The target was lipoprotein YvcA from Bacillus aquiflavi, or possibly one domain of it, and the binder was a 114-residue nanobody.

Target sequence: MKEKDNKQDQQASVSETSETSETSKTVASTDEFTQKYIDSSKEVKDGYYLFKSKTNGYTMLFPINGKISNTSVDQRGDHYEGFTFGAKALERNLSYYFMITYEDSAATSLVDGNLKLLSAAANYEGDYETFTHNSKTYYYAKSTFMTDEIKHYQYFSFIKSDKNEKGLRYYLDVSCIDENKECLAGSEELEEEFLSLIKSVDFLE

Starting nanobody: QVQLVESGGGLVQAEGSLRLSCLVSGDILRFRVMGWYRQAPGKQREFVARIIGEITTKYADSVRGRFTISKDNSKKTLYLQMGSLQPEDTAVYYCRLSNKDAYWGQGTQVTVSS

Predicted structure:
């Protein structure tokens, strides 16, 4: 009984250790804070876990090597959640920086105000492309800038639910880790990947 | 308007340690690159360490393994933990934060005696 549980735990631990060892090699599954937000039992899409907000208000794709900044989290009940996370794709020479701000309130209907906030975060003065997908309206833009001899490619969107008062400002900054090596930041293929991340935001009832 | 205030410098014996702090008076989350530079008397200002985004760090070869850069977003503070200090580390240390614009602190003196 106790010995059977230990042996089955050791047998399951051998299986769980094999499965845990293989799943625990990712940053997201081993970081004590980040693992509380993700289901690391399987990649729901190659390279991504499913993230679930602590507000229970939304889910999204989360990179398996992502790490949430525990000191960036600002959660106010179930109606507001803001945080940042980072990821490195070493094999692609890419560094990612994400800023997420979720709201469940009437403020999400104020599109111009939300776009001003997003533009301020991106230091952006241009227009947004508007499209719809899965009962959400997206206001999307991209731009680049240089600082410290590093080129930054930023992709950002306000995502507004068409069904209720939920909305999310999604910001992504991409740069090369090593400026002396090839880095495909800014490519159309990467933009399509990033748009799929932005579109993965799913507001929950 | 962003202001950066360094602290934690001083006189220390060789092989000693210091921790520098850079307090940010604005929204630290908007900066994409945060780093430390130093300038010894008669020399040009040189790169020491930086954080790119949230988790990507880089170090000058002369400090790799001895210095550690870090930040605390809730305290709006960038840090430089300096260990195994040598007389050649003597300099004024500056923090620098940047996005589209760049901001510098006033500097803090670190003096390492032999």
């Amino acid at each position: 009984m106790k010995e059977k549980d230990n042996k089955q735990d050791q047998q399951a631990s051998v299986s769980e250790t094999s499965e845990t060892s293989e799943t625990s090699k990712t940053v997201a599954s081993t970081d004590e804070f980040t693992q509380k937000y993700i289901d690391s039992s399987k990649e729901v899409k190659d390279g991504y876990y499913l993230f679930k907000s602590k507000t229970n208000g939304y889910t999204m794709l989360f990179p398996i090597n992502g790490k949430i900044s525990n000191t960036s989290v600002d959660q106010r009940g179930d109606h507001y959640e803001g945080f940042t996370f980072g990821a490195k794709a070493l094999e692609r020479n890419l560094s990612y920086y994400f800023m997420i701000t979720y709201e469940d309130s009437a403020a999400t209907s104020l599109v111009d105000g939300n776009l001003k906030l997003l533009s301020a975060a991106a230091n952006y003065e241009g227009d947004y492309e508007t499209f719809t997908h899965n009962s959400k309206t997206y206001y999307y833009a991209k731009s680049t800038f240089m600082t410290d001899e590093i080129k930054h490619y930023q992709y950002f969107s306000f995502i507004k639910s068409d069904k209720n008062e939920k909305g999310l400002r999604y910001y992504l900054d991409v740069s090369c880790i090593d400026e002396n090596k090839e880095c495909l930041a800014g490519s159309e293929e990467l933009e399509e990947e990033f748009l799929s991340l932005i579109k993965s935001v799913d507001f929950l009832e | 308007q962003v202001q950066l205030v360094e602290s934690g410098g001083g006189l220390v014996q060789a092989e000693g340690s210091l921790r520098l702090s850079c307090l940010v008076s604005g929204d630290i989350l908007r900066f994409r690159v945060m780093g430390w530079y130093r300038q010894a008397p008669g020399k040009q200002r040189e790169f020491v360490a930086r954080i790119i985004g949230e988790i990507t760090t880089k170090y000058a070869d002369s400090v790799r393994g001895r210095f550690t850069i870090s930040k605390d977003n809730s305290k709006k503070t960038l840090y430089l933990q300096m260990g195994s200090l040598q007389p050649e580390d003597t300099a004024v240390y500056y923090c620098r934060l940047s996005n589209k614009d760049a901001y510098w602190g006033q500097g803090t003196q670190v003096t390492v005696s032999s």

The site centered on target strands bearing Phe85, Ser95, Tyr97, Tyr171 and Asp173, bordered by Ser69, Thr71, Asn123, Asp148 and Ile177. Residues are numbered sequentially along each chain, without an antibody numbering scheme. All structures and binding effects came from computation, and none was measured. Each variant was built on and compared with the working design, the best one up to that point.

## Variant 1: position 54

Changing glutamate 54 to proline in CDR2 produced a large predicted loss. The glutamate had hydrogen-bonded to target Ser69 and Thr84 and lain against Phe85, Gly86 and Tyr97. The variant could not be placed reliably on the target, perhaps because proline restricted the loop's backbone. The starting sequence remained the working design.

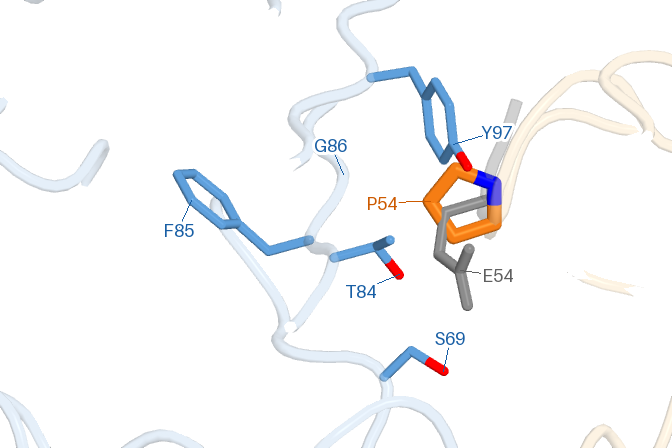
Glutamate 54 to proline near target Ser69, Thr84 and Tyr97, with the old side chain gray, the new one orange and target residues blue. Throughout, dashed lines are the polar contacts of just the one model drawn; the discussion ignores those that don't recur across predictions.

## Variant 2: position 54

Substituting glutamate 54 to tyrosine gave a better predicted binder. The ring gave up both hydrogen bonds but kept the packing, extending it to target Lys67 and Ile68, while binder Asn73 gained a hydrogen bond to target Thr71. This partly aromatic patch apparently did not need an acid. The variant became the working design.

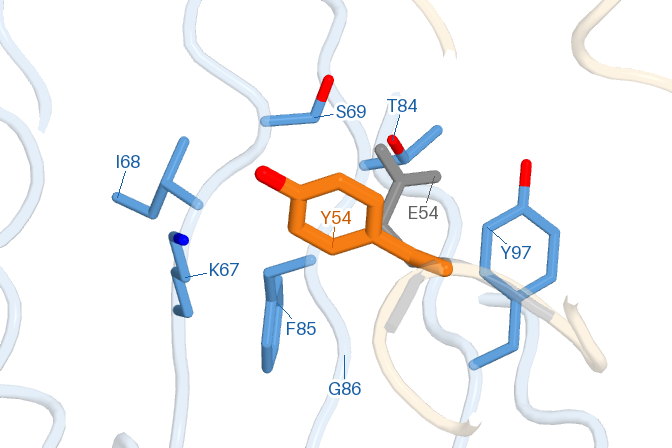
Glutamate 54 to tyrosine, with target Lys67, Ile68, Ser69, Phe85 and Tyr97.

## Variant 3: positions 32 and 100

With arginine 32 to glutamine in CDR1 and lysine 100 to arginine in CDR3, predicted binding was far weaker. No dependable complex emerged, and the pair was dropped. Binder Arg32 had formed a salt bridge with target Asp173 and hydrogen bonds to Tyr171 and the Ala121 backbone, while binder Lys100 had touched target Asn123 and Phe145. Losing the salt bridge was a plausible cause, although the substitutions were not tested separately.

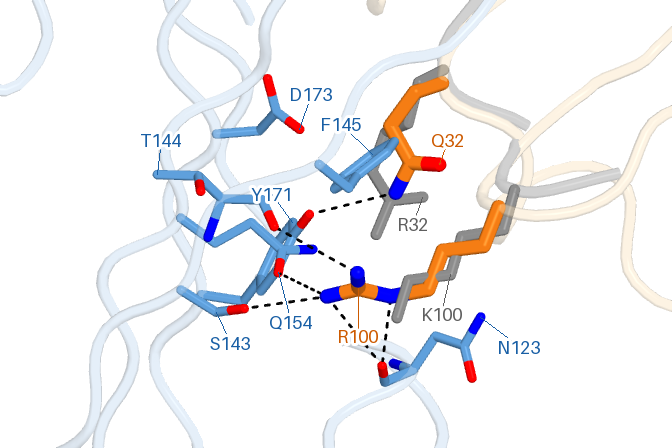
Arginine 32 to glutamine and lysine 100 to arginine, with target Asn123, Phe145, Tyr171 and Asp173.

## Variant 4: positions 54 and 100

Tyrosine 54 to leucine, together with lysine 100 to histidine, was computed to be favorable. The leucine made a smaller, wholly nonpolar contact with target Phe85 and Tyr97. The histidine still packed against target Asn123 and Phe145, exchanged a hydrogen bond to the Asn123 backbone for one to the Ala122 backbone, and added another to Gln154.

Elsewhere, binder Arg50 gained a salt bridge with target Asp148, and binder Leu29 shifted from target Thr84 to Ser69 and Ser72. Binder Arg32 lost its contacts with target Ala121 and Phe145. This comparison alone could not apportion the benefit, and both substitutions entered the working design.

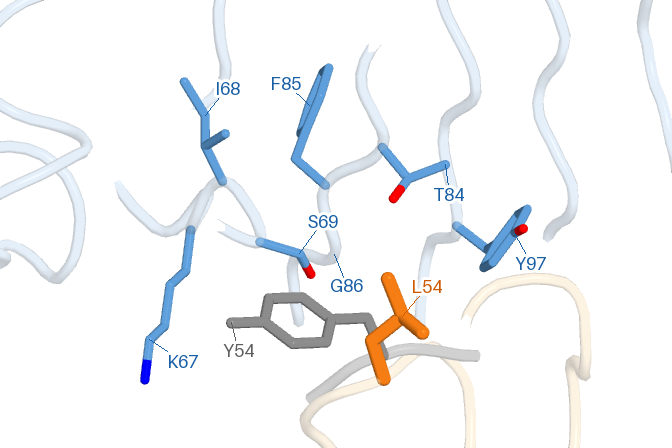
Tyrosine 54 to leucine, with target Ser69, Thr84, Phe85 and Tyr97.

## Variant 5: position 31

The CDR1 substitution phenylalanine 31 to serine was expected to hurt greatly and was rejected. Direct contacts did not explain this, since the phenylalanine only grazed target Tyr97 and the serine made no lasting contact. The ring may have supported the loop's shape. In keeping with a rearrangement, binder Val33 moved from target Asp148 to Ile150, and binder Arg50 switched from target Asp148 to Glu149.

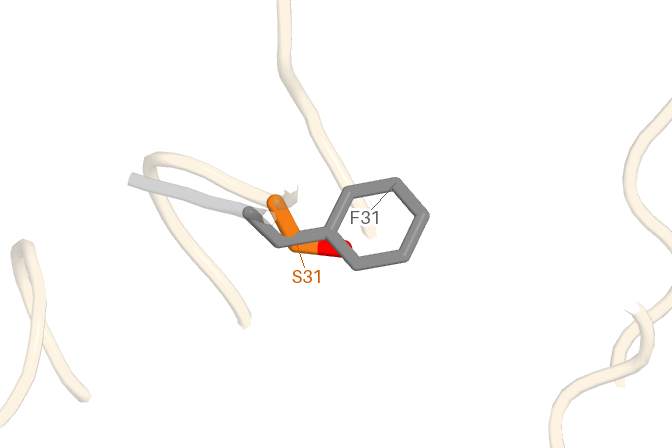
Phenylalanine 31 to serine, with no target residue close enough to be drawn.

## Variant 6: position 50

Predicted binding was essentially unchanged by arginine 50 to lysine in CDR2. The lysine preserved the salt bridge with target Asp148 but lost the packing against Ile150, suggesting that either basic side chain could serve here. The working design kept its arginine.

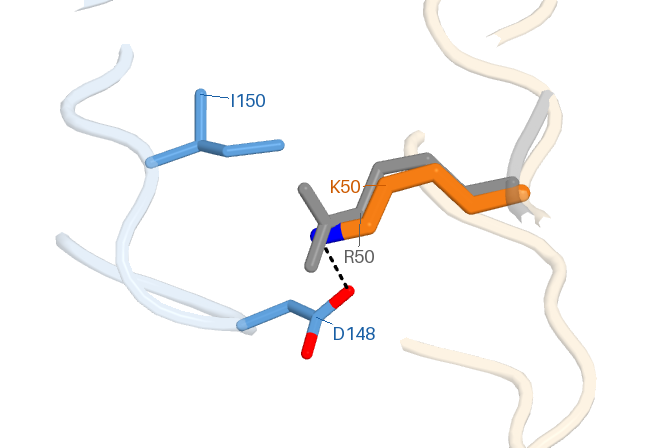
Arginine 50 to lysine, with target Asp148 and Ile150.

## Variant 7: positions 32 and 53

Arginine 32 to lysine, combined with glycine 53 to alanine in CDR2, was computed to be about neutral. The lysine kept the hydrogen bond to target Tyr171 and stayed against Asp173, although without the salt bridge. The alanine packed against target Tyr97, which the glycine had only brushed. The bridge from binder Arg50 to target Asp148 also disappeared, so neither bridge seemed indispensable, though new contacts may have offset their loss. Neither substitution was adopted.

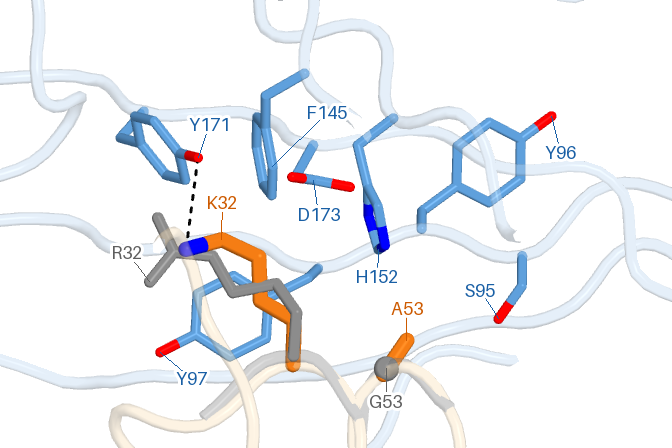
Arginine 32 to lysine and glycine 53 to alanine, with target Tyr97, Tyr171 and Asp173.

## Variant 8: positions 30 and 56

A much poorer predicted binder resulted from arginine 30 to lysine in CDR1 with threonine 56 to aspartate in CDR2. Either residue at binder position 30 made only marginal contact with target Tyr97. The aspartate lay against target Lys88, Ser95 and Ile177, but lost the threonine's hydrogen bond to Ser95 and formed no salt bridge with Lys88. An unpaired charge may have been costly, although its effect was not isolated. The pair was discarded.

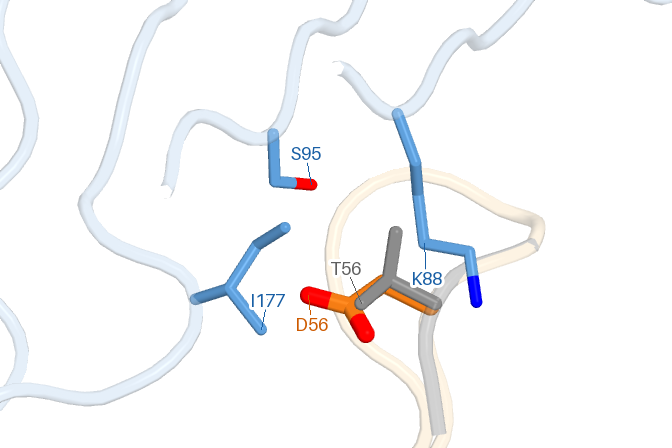
Threonine 56 to aspartate, with target Lys88, Ser95 and Ile177.

## Variant 9: position 33

Valine 33 to lysine in CDR1 was computed to be strongly unfavorable. The valine had packed against target Asp148, yet placing a positive charge beside that acid left the binding mode uncertain. The long side chain may have been crowded, or repelled by binder Arg50 and Arg96, which already paired with the same aspartate. Valine was retained.

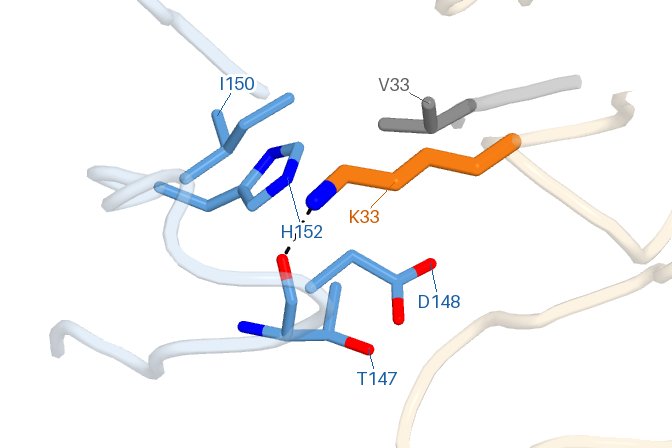
Valine 33 to lysine, with target Thr147, Asp148, Ile150 and His152.

## Variant 10: position 56

Predicted binding was weaker after threonine 56 to leucine. The leucine touched target Lys88 and Ile177 but had no hydroxyl to offer Ser95. Binder Arg50 also lost its contacts with target Asp148 and Ile150, and binder Leu54 left target Phe85. Both replacements for this threonine had removed the Ser95 hydrogen bond, suggesting that it helped seat CDR2. The working design was unchanged.

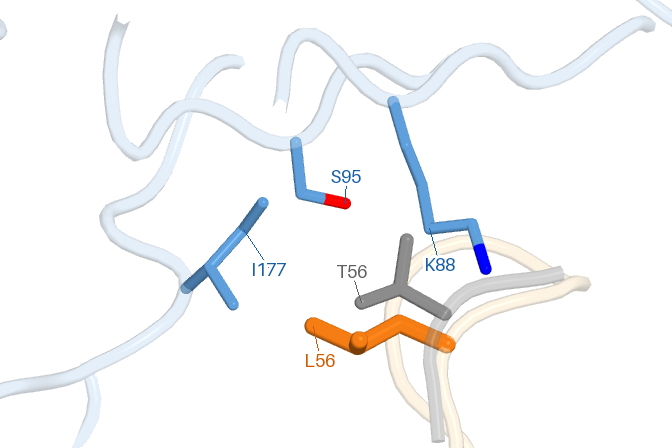
Threonine 56 to leucine, with target Lys88, Ser95 and Ile177.

## Variant 11: positions 53 and 98

Pairing glycine 53 to serine with serine 98 to proline in CDR3 brought a large predicted loss, and the pair was set aside. No trustworthy orientation was found. The glycine had sat close to the target strand spanning Ser95 to Tyr97, and binder Ser98 had hydrogen-bonded to target Thr147. Proline would remove that hydroxyl and constrain CDR3, while serine might crowd the strand, so either could have contributed.

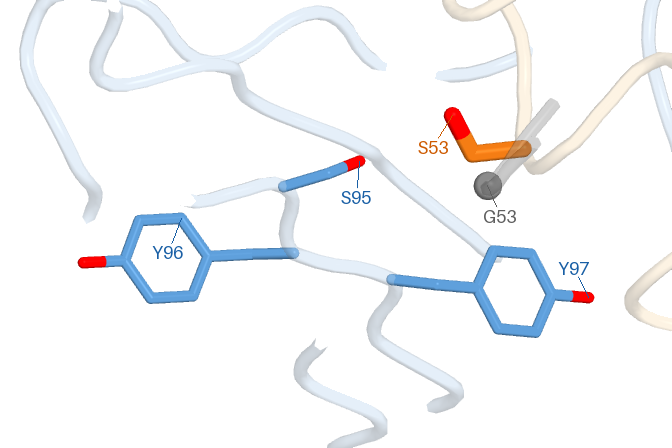
Glycine 53 to serine, with target Ser95, Tyr96 and Tyr97.

## Variant 12: positions 50 and 54

The variant carrying arginine 50 to lysine and leucine 54 to lysine was a far poorer predicted binder and was not kept. Its placement on the target was unresolved. Because the change at binder position 50 had been neutral alone, the lysine at 54 was the likelier cause. It would have put a positive charge where leucine had met the rings of target Phe85 and Tyr97, with target Lys67 nearby.

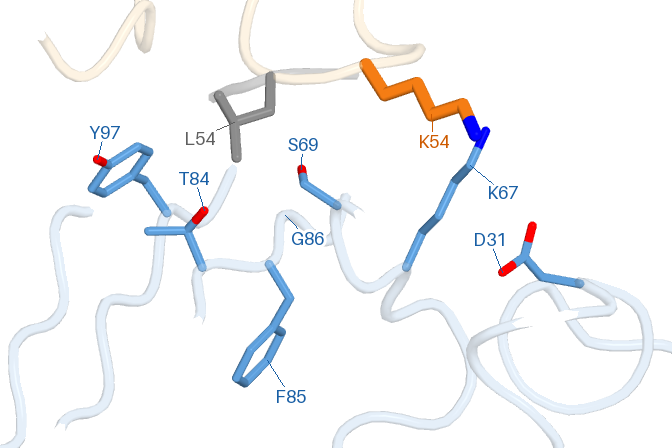
Leucine 54 to lysine, laid onto the earlier design's pose, with target Lys67, Phe85 and Tyr97.

## Variant 13: positions 52 and 53

Two CDR2 substitutions, isoleucine 52 to tryptophan and glycine 53 to serine, were together expected to hurt. The tryptophan kept the contact with target Ile150, reached Ile177 and hydrogen-bonded to Ser175, while the serine bonded to target Ser95. However, binder Leu29 lost its backbone hydrogen bond to target Tyr97, and binder Arg32 left target His152. The added bulk may have displaced CDR1, and neither change was carried forward.

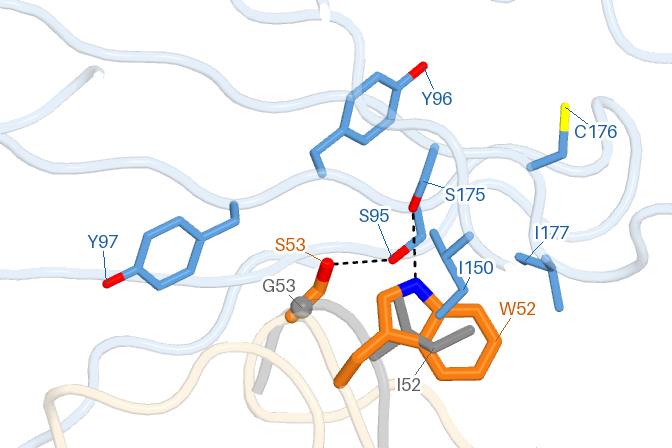
Isoleucine 52 to tryptophan and glycine 53 to serine, with target Ser95, Ile150, Ser175 and Ile177.

## Variant 14: position 29

Leucine 29 to isoleucine in CDR1 gave neither a clear predicted gain nor a loss. The isoleucine no longer touched target Ser69, but it preserved the packing against Ser72 and the backbone hydrogen bond to Tyr97. A similar nonpolar side chain apparently sufficed. Leucine stayed in the working design.

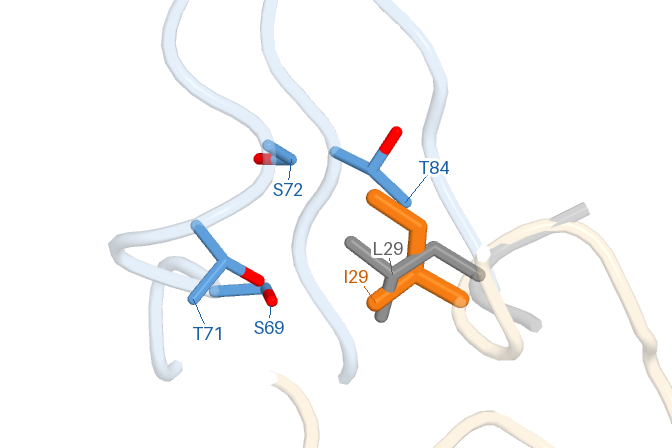
Leucine 29 to isoleucine, with target Ser69, Thr71, Ser72 and Thr84.

## Variant 15: position 54

Changing leucine 54 to tyrosine made predicted binding much weaker, so leucine was kept. The tyrosine hydrogen-bonded to target Ser69 and touched Gly86, but no longer packed against Phe85 or Tyr97 as it had in variant 2. Binder Arg32 lost target His152, and binder Arg50 lost its bridge to target Asp148. Since binder His100 was still present, this result pointed to the leucine as important to variant 4's gain and gave no evidence that histidine helped alone.

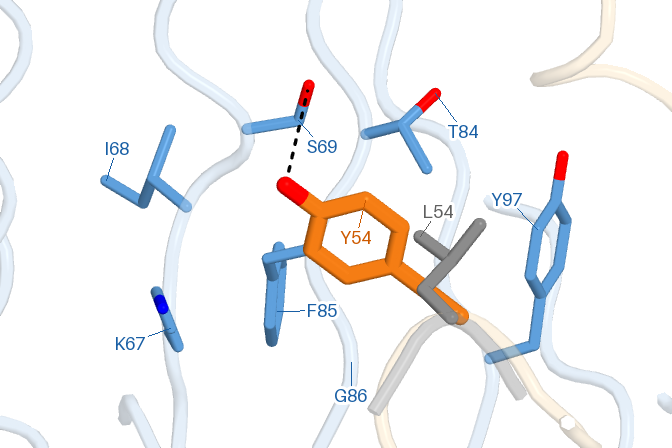
Leucine 54 to tyrosine, with target Ser69, Phe85, Gly86 and Tyr97.

## Variant 16: position 29

Leucine 29 to lysine was computed to be highly unfavorable and was rejected. The lysine still touched target Ser72, but the Ser69 contact and the backbone hydrogen bond to Tyr97 were gone, as was the bridge from binder Arg50 to target Asp148. Isoleucine had shed the Ser69 contact without penalty, so the charged side chain more likely acted by unseating the CDR1 backbone.

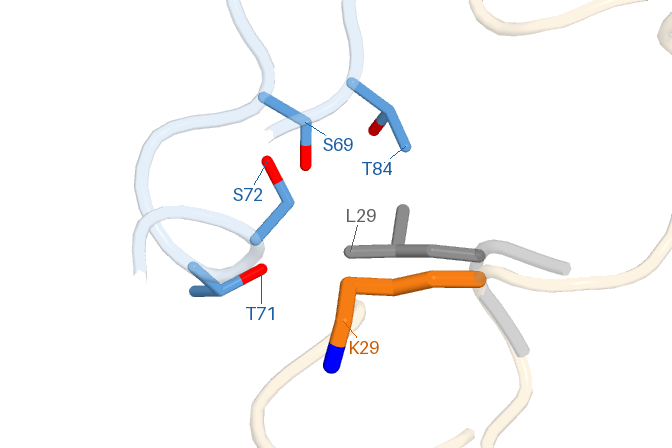
Leucine 29 to lysine, with target Ser69, Thr71, Ser72 and Thr84.

## Final design and target preferences

The best design was variant 4, which differed from the start by glutamate 54 to leucine and lysine 100 to histidine. It was a far better predicted binder than the starting nanobody, with a confidently modelled interface.

Final sequence: QVQLVESGGGLVQAEGSLRLSCLVSGDILRFRVMGWYRQAPGKQREFVARIIGLITTKYADSVRGRFTISKDNSKKTLYLQMGSLQPEDTAVYYCRLSNHDAYWGQGTQVTVSS

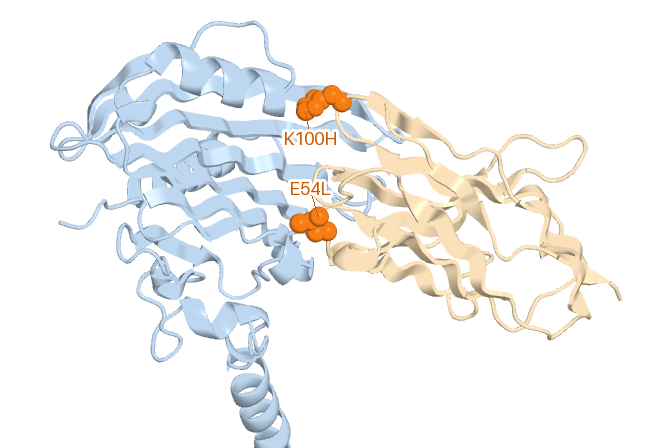
The final complex, with the target pale blue, the binder pale orange and side chains differing from the start as orange spheres.

The predictions favored nonpolar binder residues around target Tyr97: leucine at 54, against that ring and Phe85, and leucine or isoleucine at 29, with its backbone bond intact. They also favored keeping Phe31, compact Val33, and Thr56 with its hydroxyl directed at target Ser95. Basic side chains suited binder position 32, facing target Tyr171 and Asp173, and position 50, facing target Asp148. Binder Ser98 and His100 supplied hydrogen bonds from CDR3, although their individual value was not established.

The predictions disfavored lysine at binder positions 29, 33 and probably 54, proline at 54, tyrosine at 54 alongside His100, serine at 31 and leucine at 56. Glutamine at 32, aspartate at 56, proline at 98 and added bulk at 52 and 53 were also suspect, though they appeared only in paired substitutions. Overall, the modelled site rewarded a close nonpolar fit and preserved hydrogen bonds more than larger side chains or extra charges.